# Reading a Nanobody Interface: A Brevundimonas BLUF Protein as Target

Our starting design is a 119-residue nanobody that lies against helices, loops and the C-terminal tail of its target, a BLUF domain-containing protein from an unclassified Brevundimonas. Every structure and binding effect here is inferred by computation, and none is measured.

The target sequence: MLYRLVIARELVGGIAPDGRAAAERLGEAMMDNRRDEISGVMLIHAGWLVQMIEGARVDVDRALRRMQADGQGDLHLLGDRPVIHRRATEPIRMCALTPHQVELALAGRALNALEPIELERLLCGEVRRQAA

The starting nanobody: QVQLVESGGGLVQPGGSLRLSCAASGFTVIDSILYWVRQAPGKGPEWLSHMKGGTGSTKYTDSVKGRFTISRDNAKNTLYLQMNSLKPDDTAVYYCVALPEDDSLPTYWGQGTQVTVSS

A model of the two together, with the target as the first chain:
């Protein structure tokens, strides 16, 4: 059974990390996720780090425990649900949306105020689509 | 095909009321999270309220809490926004948005309906 977790953290001190810090976190997470057969997507925006991870129950629980212990700030588990199919194909990647596209989707909200399935869609690059 | 059609917008005086409707076709409203979002001239979109499909639980942005009420009629497959105590700052195009819980379906937006609050 696959599970999808949605996780948010407010970055320590309210200071967004520079590009090097983001790359280091991506590298570490990619190595861990590859080992544990986890796929995921990450976004850093406006002082928040939000990510989605997918994998088997034991593996996502292990990943969550690693994150809780890593000292990177308070972790908020926003969603944890069973899924039939993976939405992410890589161990981890950065969300492809520009900062402007993210702000339009937020519509005045902070990242952590979105519903978990709304965050999943945002992380996977969904843009506005008018009904046909 | 999926359609969301907003109606009920118009010109109203400050302190007045309007009821917006969003008729959905091509999906059922109970299978989606349903939103009202507005966009005032020259501003970005502003999330106002949403309602979860199955549970019917609701949330509101602070600026409309107590004045606006989101509701739905499952038999008519229609979402509503009751707007009371309207202010000039509420002037905007109002959009109905549906986010299907089914991952294979995209988020849908209506065309919007204009609300103008002016003396």
């Amino acid at each position: 059974m696959l599970y999808r977790l949605v996780i948010a953290r407010e970055l320590v001190g309210g200071i967004a990390p520079d590009g090097r810090a983001a790359a280091e976190r991506l590298g570490e997470a990619m190595m861990d996720n590859r080992r544990d057969e986890i796929s995921g997507v990450m976004l850093i925006h406006a002082g928040w780090l939000v990510q989605m991870i997918e994998g088997a129950r034991v593996d996502v629980d292990r990943a969550l425990r690693r994150m809780q212990a890593d000292g990177q700030g308070d972790l908020h588990l926003l969603g944890d649900r069973p899924v039939i199919h993976r939405r992410a194909t890589e161990p981890i990647r950065m969300c492809a949306l520009t900062p402007h596209q993210v702000e339009l989707a937020l519509a005045g909200r902070a990242l952590n105020a979105l519903e978990p399935i709304e965050l999943e869609r945002l992380l996977c690059g969904e843009v506005r689509r008018q009904a046909a | 095909q999926v359609q969301l059609v907003e109606s009920g917008g118009g010109l109203v005086q400050p302190g007045g009321s309007l009821r917006l409707s969003c008729a959905a076709s091509g999906f059922t409203v109970i299978d989606s999270i349903l939103y009202w979002v507005r966009q005032a001239p020259g501003k970005g979109p502003e999330w106002l309220s949403h309602m979860k499909g199955g549970t019917g639980s609701t949330k509101y942005t602070d600026s409309v809490k107590g004045r606006f009420t989101i509701s739905r009629d499952n038999a008519k497959n229609t979402l509503y926004l009751q707007m009371n105590s309207l202010k000039p700052d509420d002037t905007a195009v109002y959009y109905c948005v549906a986010l299907p819980e089914d991952d294979s379906l995209p988020t849908y937006w209506g065309q919007g309906t204009q609300v103008t609050v002016s003396s």

Numbering runs sequentially along each chain, without an antibody scheme. The nanobody's first two binding loops, CDR1 and CDR2, face target Glu115, Ile117 and Glu118. CDR3 gathers around target Arg121, while framework residues meet target Ala107 and the tail. Each design alters the parent sequence, meaning the best nanobody so far.

## 1. p.Leu105Ile and p.Pro106Asp

Assuming a design with p.Leu105Ile and p.Pro106Asp were built, would it beat the parent sequence at binding? Probably not; it is predicted to fall short. In CDR3, the backbone at 105 trades its hydrogen bond to target Arg121 for one to Val127. Asp106 picks up a backbone bond to that arginine and a salt bridge with target Arg129. The new bonds apparently do not repay the rearrangement, though neither substitution can be blamed alone.

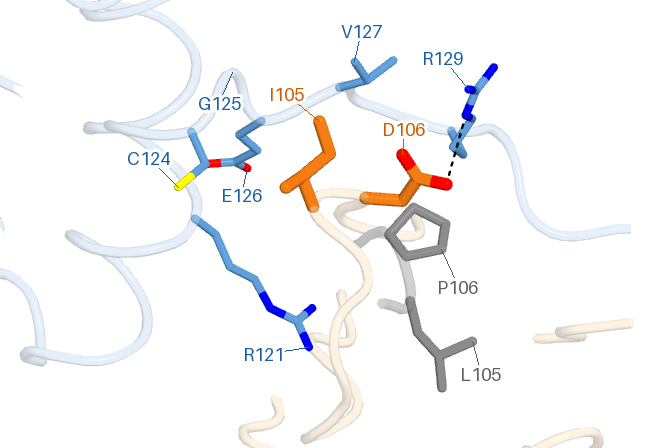
Here are p.Leu105Ile and p.Pro106Asp in the new pose, with old side chains overlaid in gray, new ones orange, and target residues including Arg121, Val127 and Arg129 blue. Each close-up shows one of several predicted models, with close polar atoms joined by dashes; some don't hold up in repeat predictions, and the text doesn't count them.

## 2. p.Tyr108Phe

Would p.Tyr108Phe tighten or loosen the grip on the target? Neither, the prediction says. At the end of CDR3, either ring rests against target Ala131, so the hydroxyl seems dispensable in this setting. The parent sequence keeps tyrosine.

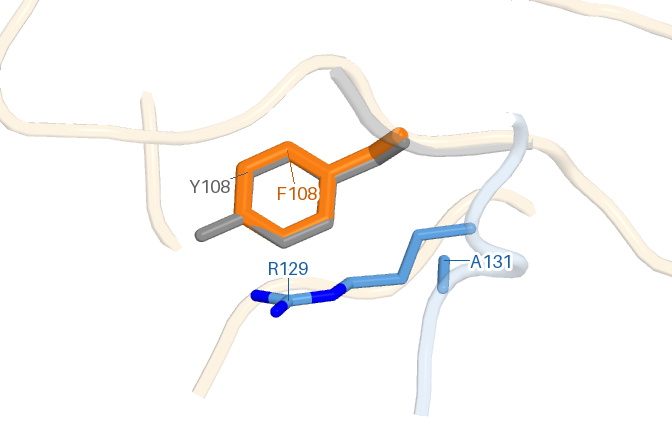
The p.Tyr108Phe substitution beside target Arg129 and Ala131.

## 3. p.Leu99Lys

Would you expect p.Leu99Lys to help this nanobody engage the target? No, it is predicted to hinder engagement severely. Leu99 in CDR3 nestles against target Ile117, Glu118 and Arg121, whereas the lysine design finds no reliable placement. Swapping a branched hydrocarbon for a positive charge beside an arginine plausibly spoils that fit.

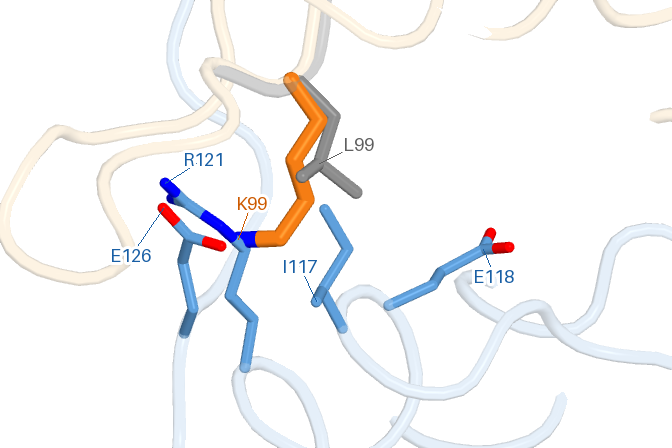
The p.Leu99Lys design laid onto the parent pose, near target Ile117, Glu118 and Arg121.

## 4. p.Glu101His and p.Thr107Ser

Do p.Glu101His and p.Thr107Ser weaken or strengthen binding? They greatly weaken predicted binding. Within CDR3, residue 101 only grazes target Ile117 before and after, and Ser107 keeps threonine's hydrogen bonds to target Glu126. The nanobody shifts position, but these local contacts do not explain the loss.

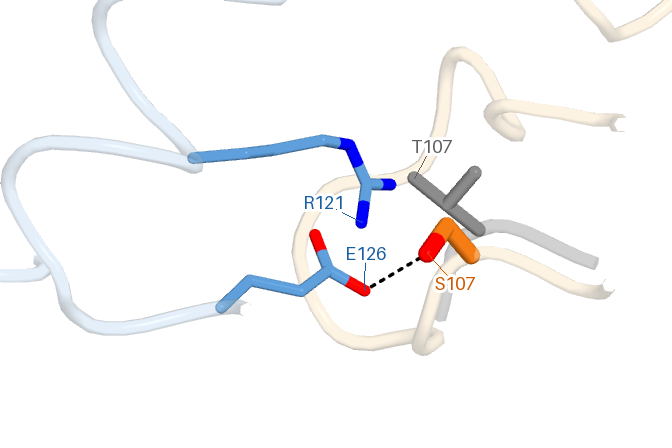
The p.Thr107Ser substitution with target Arg121 and Glu126.

## 5. p.Ile30Arg and p.Ile33Leu

Put plainly, do p.Ile30Arg and p.Ile33Leu help or harm binding? They are predicted to help, and both enter the parent sequence. In CDR1, residue 30 makes no lasting contact in either form. Leu33 keeps isoleucine's contacts with target Glu115 and Ile117 and also reaches Glu118, which binder Tyr35 largely releases. Binder Tyr95 meanwhile meets target Arg128. Leucine's different branching may suit this surface, but the two substitutions are never tested apart.

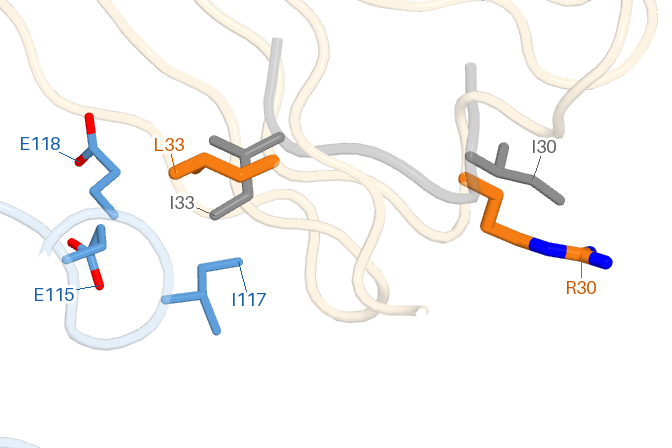
The p.Ile33Leu and p.Ile30Arg substitutions with target Glu115, Ile117 and Glu118.

## 6. p.Pro106Gly

Does p.Pro106Gly strengthen binding? Yes, modelled binding is stronger, and glycine is carried forward. Proline leans on target Arg129, whereas glycine makes a backbone hydrogen bond to target Arg121. Removing the ring may free CDR3 to settle around that arginine. Other contacts adjust too: binder Gln3 reaches target Ala132, while binder His50 loses its hydrogen bond to target Glu115.

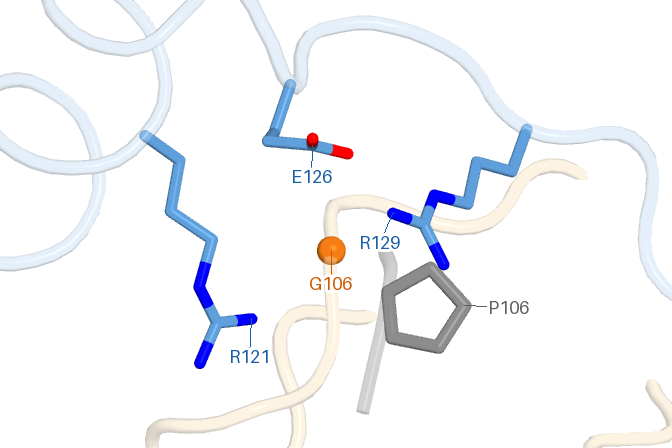
The p.Pro106Gly substitution among target Arg121, Glu126 and Arg129.

## 7. p.Gly106Asp

If we built the p.Gly106Asp design, would it outbind the parent sequence? Probably not; it is expected to fall far short. Aspartate gains a salt bridge with target Arg129 but sits near the negative charge of target Glu126, and binder positions 105 and 106 lose their backbone bonds to target Arg121. Both designs containing Asp106 lose that bond at 105, suggesting that aspartate disturbs the loop.

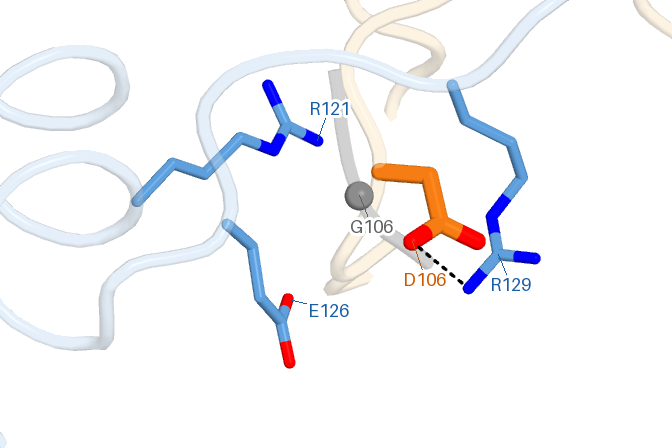
The p.Gly106Asp substitution among target Arg121, Glu126 and Arg129.

## 8. p.Tyr108Trp

Would p.Tyr108Trp tighten or loosen the grip? Loosen it, by prediction. In the current parent sequence, Tyr108 hydrogen-bonds to target Arg129 and lies against it and Ala131. Tryptophan adds contact with target Gln130 but gives up the hydrogen bond. Binder Gln1 also lets go of target Ala132, and binder Leu105 of target Arg121, so the larger ring may be displacing its surroundings.

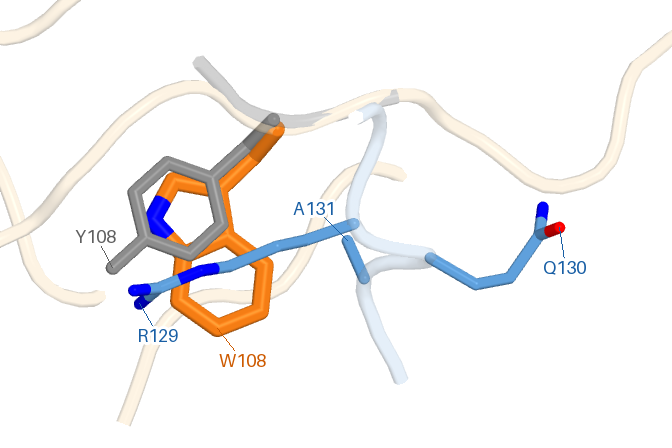
The p.Tyr108Trp substitution along target Arg129, Gln130 and Ala131.

## 9. p.Pro100Glu

Should we expect p.Pro100Glu to help engagement? No, computed engagement suffers badly. Pro100 in CDR3 offers its backbone to target Arg121 for a hydrogen bond. An acid might seem a natural partner for arginine, yet no convincing complex emerges. Proline's rigidity may be what presents the backbone properly.

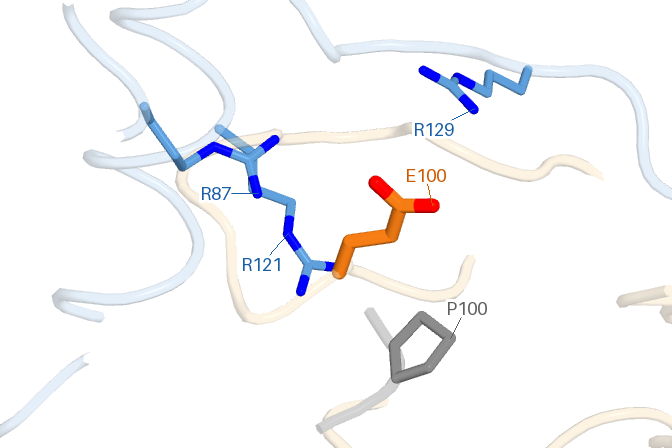
The p.Pro100Glu design laid onto the parent pose, with target Arg87, Arg121 and Arg129.

## 10. p.Lys52Gln

Does p.Lys52Gln weaken or strengthen binding? It sharply weakens modelled binding. Lys52 in CDR2 lies against target Glu115 and forms a salt bridge with it. Glutamine is polar but neutral, and with it the nanobody has no dependable position, which suggests that the charge pair is an anchor.

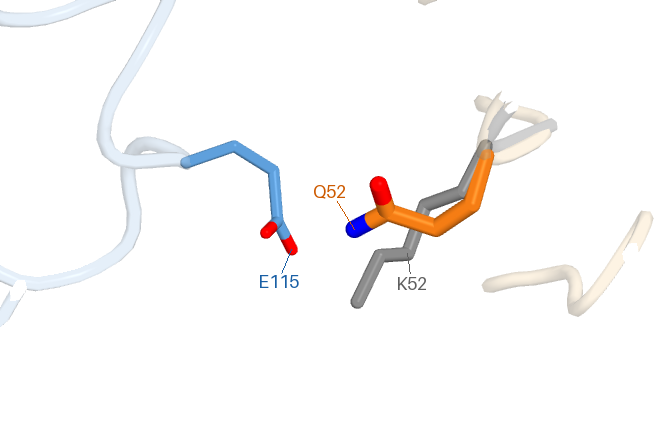
The p.Lys52Gln design laid onto the parent pose, beside target Glu115.

## 11. p.His50Gln

In plain terms, does p.His50Gln help or harm binding? It harms predicted binding greatly. His50 in CDR2 no longer hydrogen-bonds to target Glu115 but still presses against it. With glutamine, the whole placement becomes uncertain. The flat ring may provide a fit that a flexible amide cannot.

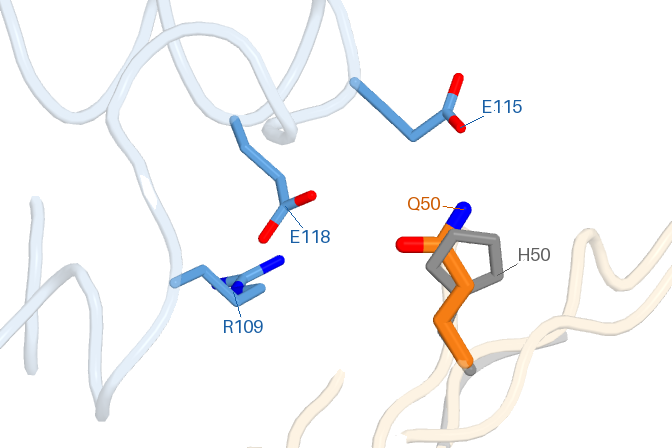
The p.His50Gln design laid onto the parent pose, with target Arg109, Glu115 and Glu118.

## 12. p.Pro100Trp

Does p.Pro100Trp strengthen binding? No, computed binding gets much weaker. The backbone bond to target Arg121 gives way to contact with the target's Pro99, and the nanobody shifts. Binder Leu33 loses target Ile117, and binder Leu99 loses target Glu118. As with glutamate here, the cost may come from losing the loop shape that proline sets.

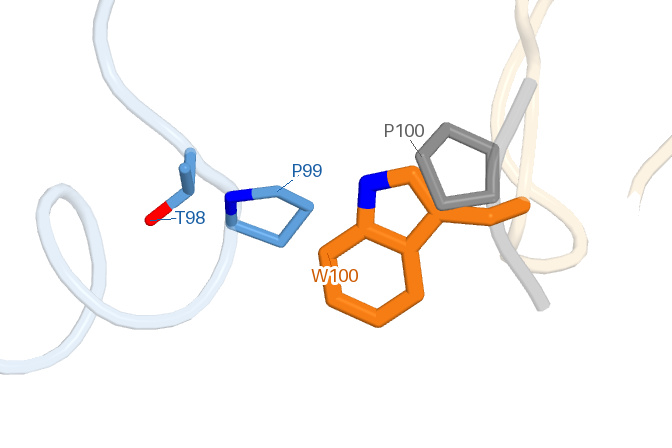
The p.Pro100Trp substitution near target Thr98 and Pro99, with the old binder laid onto the new pose.

## 13. p.Leu99Arg and p.Asp103Trp

Suppose we built a design with p.Leu99Arg and p.Asp103Trp: would it beat the parent sequence? Probably not; the prediction puts it far behind. No trustworthy arrangement appears. Arginine brings positive charge to leucine's site beside target Ile117 and Arg121, while tryptophan removes the acid that pairs with target Arg4 and Arg81. Either CDR3 change could be responsible, or both.

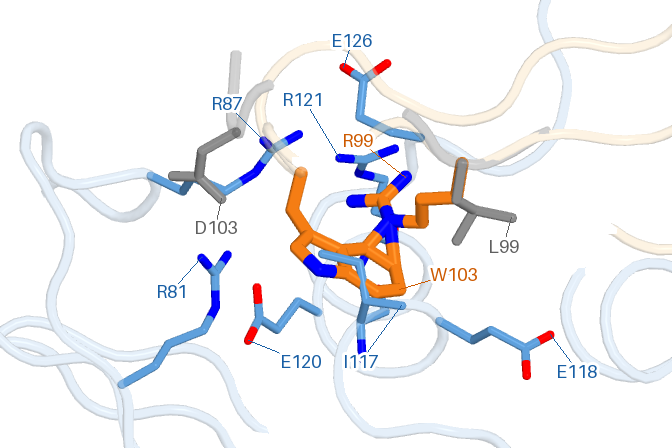
The p.Leu99Arg and p.Asp103Trp design laid onto the parent pose, with target Arg81, Arg87, Ile117 and Arg121.

## 14. p.Leu105Ala

Would p.Leu105Ala tighten or loosen the hold? Likely neither; the modelled hold is about the same. Alanine preserves the backbone bond to target Arg121 and adds one to target Arg87, although binder Tyr108 slips off target Ala131. This CDR3 position seems to work mainly through its backbone. Leucine stays in the parent sequence.

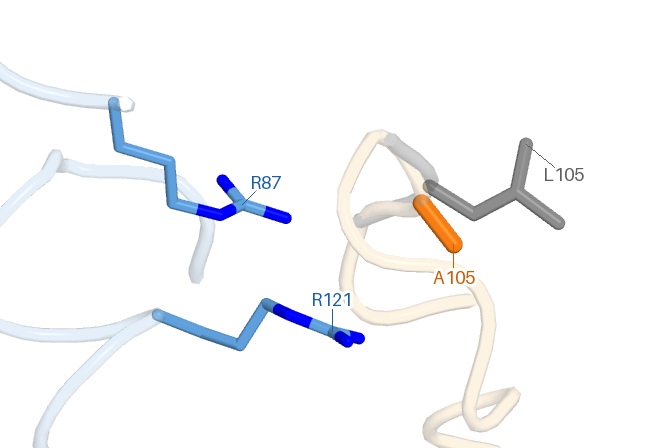
The p.Leu105Ala substitution with target Arg87 and Arg121.

## 15. p.Asp103Glu and p.Ser104Asp

Would you expect p.Asp103Glu and p.Ser104Asp to aid engagement? No, they are predicted to hinder it greatly. Binder Asp103 forms salt bridges with target Arg4 and Arg81 and a backbone bond to target Arg87, which binder Ser104 just brushes. Neither replacement holds a steady contact, the nanobody moves, and its Leu105 and Thr107 lose hydrogen bonds. Negative charge alone seems insufficient, though we cannot separate the two effects.

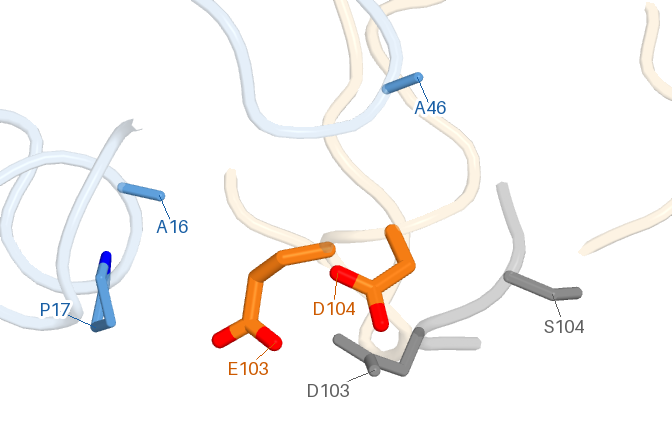
The p.Asp103Glu and p.Ser104Asp substitutions with target Ala16, Pro17 and Ala46, the old binder laid onto the new pose.

## 16. p.His50Ala and p.Leu99Gly

Do p.His50Ala and p.Leu99Gly weaken or strengthen binding? They weaken computed binding drastically. Alanine removes the ring against target Glu115, and glycine removes the side chain against target Ile117, Glu118 and Arg121. The design settles into no credible complex, plausibly because too much packing surface is gone, though each substitution's share is unknown.

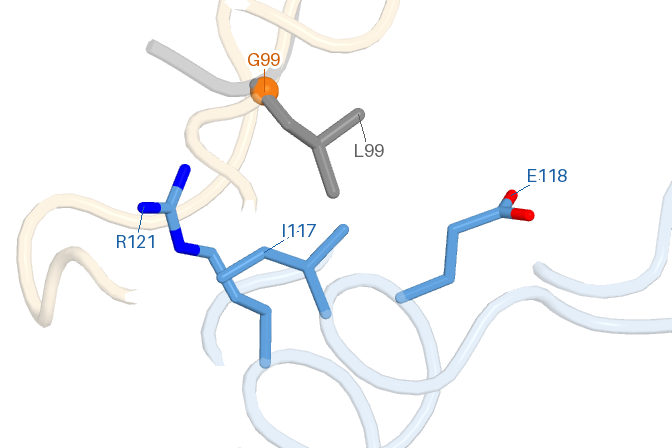
The p.Leu99Gly substitution laid onto the parent pose, facing target Ile117, Glu118 and Arg121.

## 17. p.Tyr35Pro

Simply put, does p.Tyr35Pro help or harm binding? The predicted harm is large. Binder Tyr35 now only skims target Arg109 and Glu118, so lost contact hardly explains why the proline design cannot be placed reliably. Proline lacks a backbone hydrogen-bond donor and may disrupt the nanobody's own structure at the end of CDR1.

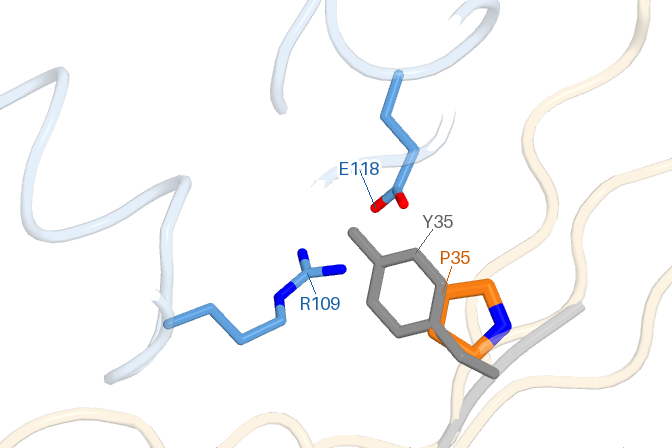
The p.Tyr35Pro design laid onto the parent pose, near target Arg109 and Glu118.

## The resulting design and what the target favors

The best design carries p.Ile30Arg, p.Ile33Leu and p.Pro106Gly. Its interface is modelled with confidence, and it is predicted to bind far better than the starting nanobody.

Its sequence: QVQLVESGGGLVQPGGSLRLSCAASGFTVRDSLLYWVRQAPGKGPEWLSHMKGGTGSTKYTDSVKGRFTISRDNAKNTLYLQMNSLKPDDTAVYYCVALPEDDSLGTYWGQGTQVTVSS

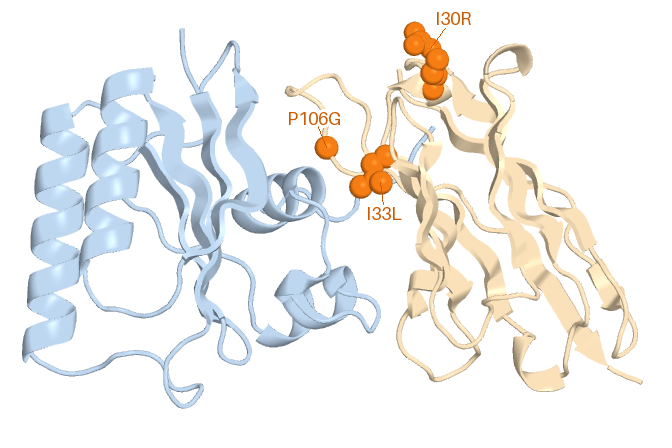
The whole final complex, with the target pale blue, the binder pale orange, and side chains that differ from the start as orange spheres.

So what does this target want? Around target Glu115, the predictions favor a positive lysine at binder position 52 and a histidine ring at 50. Against target Ile117 and Glu118, they favor hydrophobic leucines at binder positions 99 and 33, the latter tested only alongside Arg30. Target Arg4 and Arg81 appear well served by a short acid at binder position 103.

Target Arg121 is held by the CDR3 backbone, where the predictions favor proline at 100 and glycine at 106, and accept leucine or alanine at 105. The target's tail pairs with the backbone of binder Val2, Thr107 and Trp109 and rests against binder Tyr108, where phenylalanine does about as well in the starting design.

The predictions argue against positive charge at binder position 99, aspartate at 106, tryptophan at 108 and proline at 35. Above all, they favor preserving CDR3's backbone bonds to target Arg121, even when a substitution offers a new salt bridge nearby.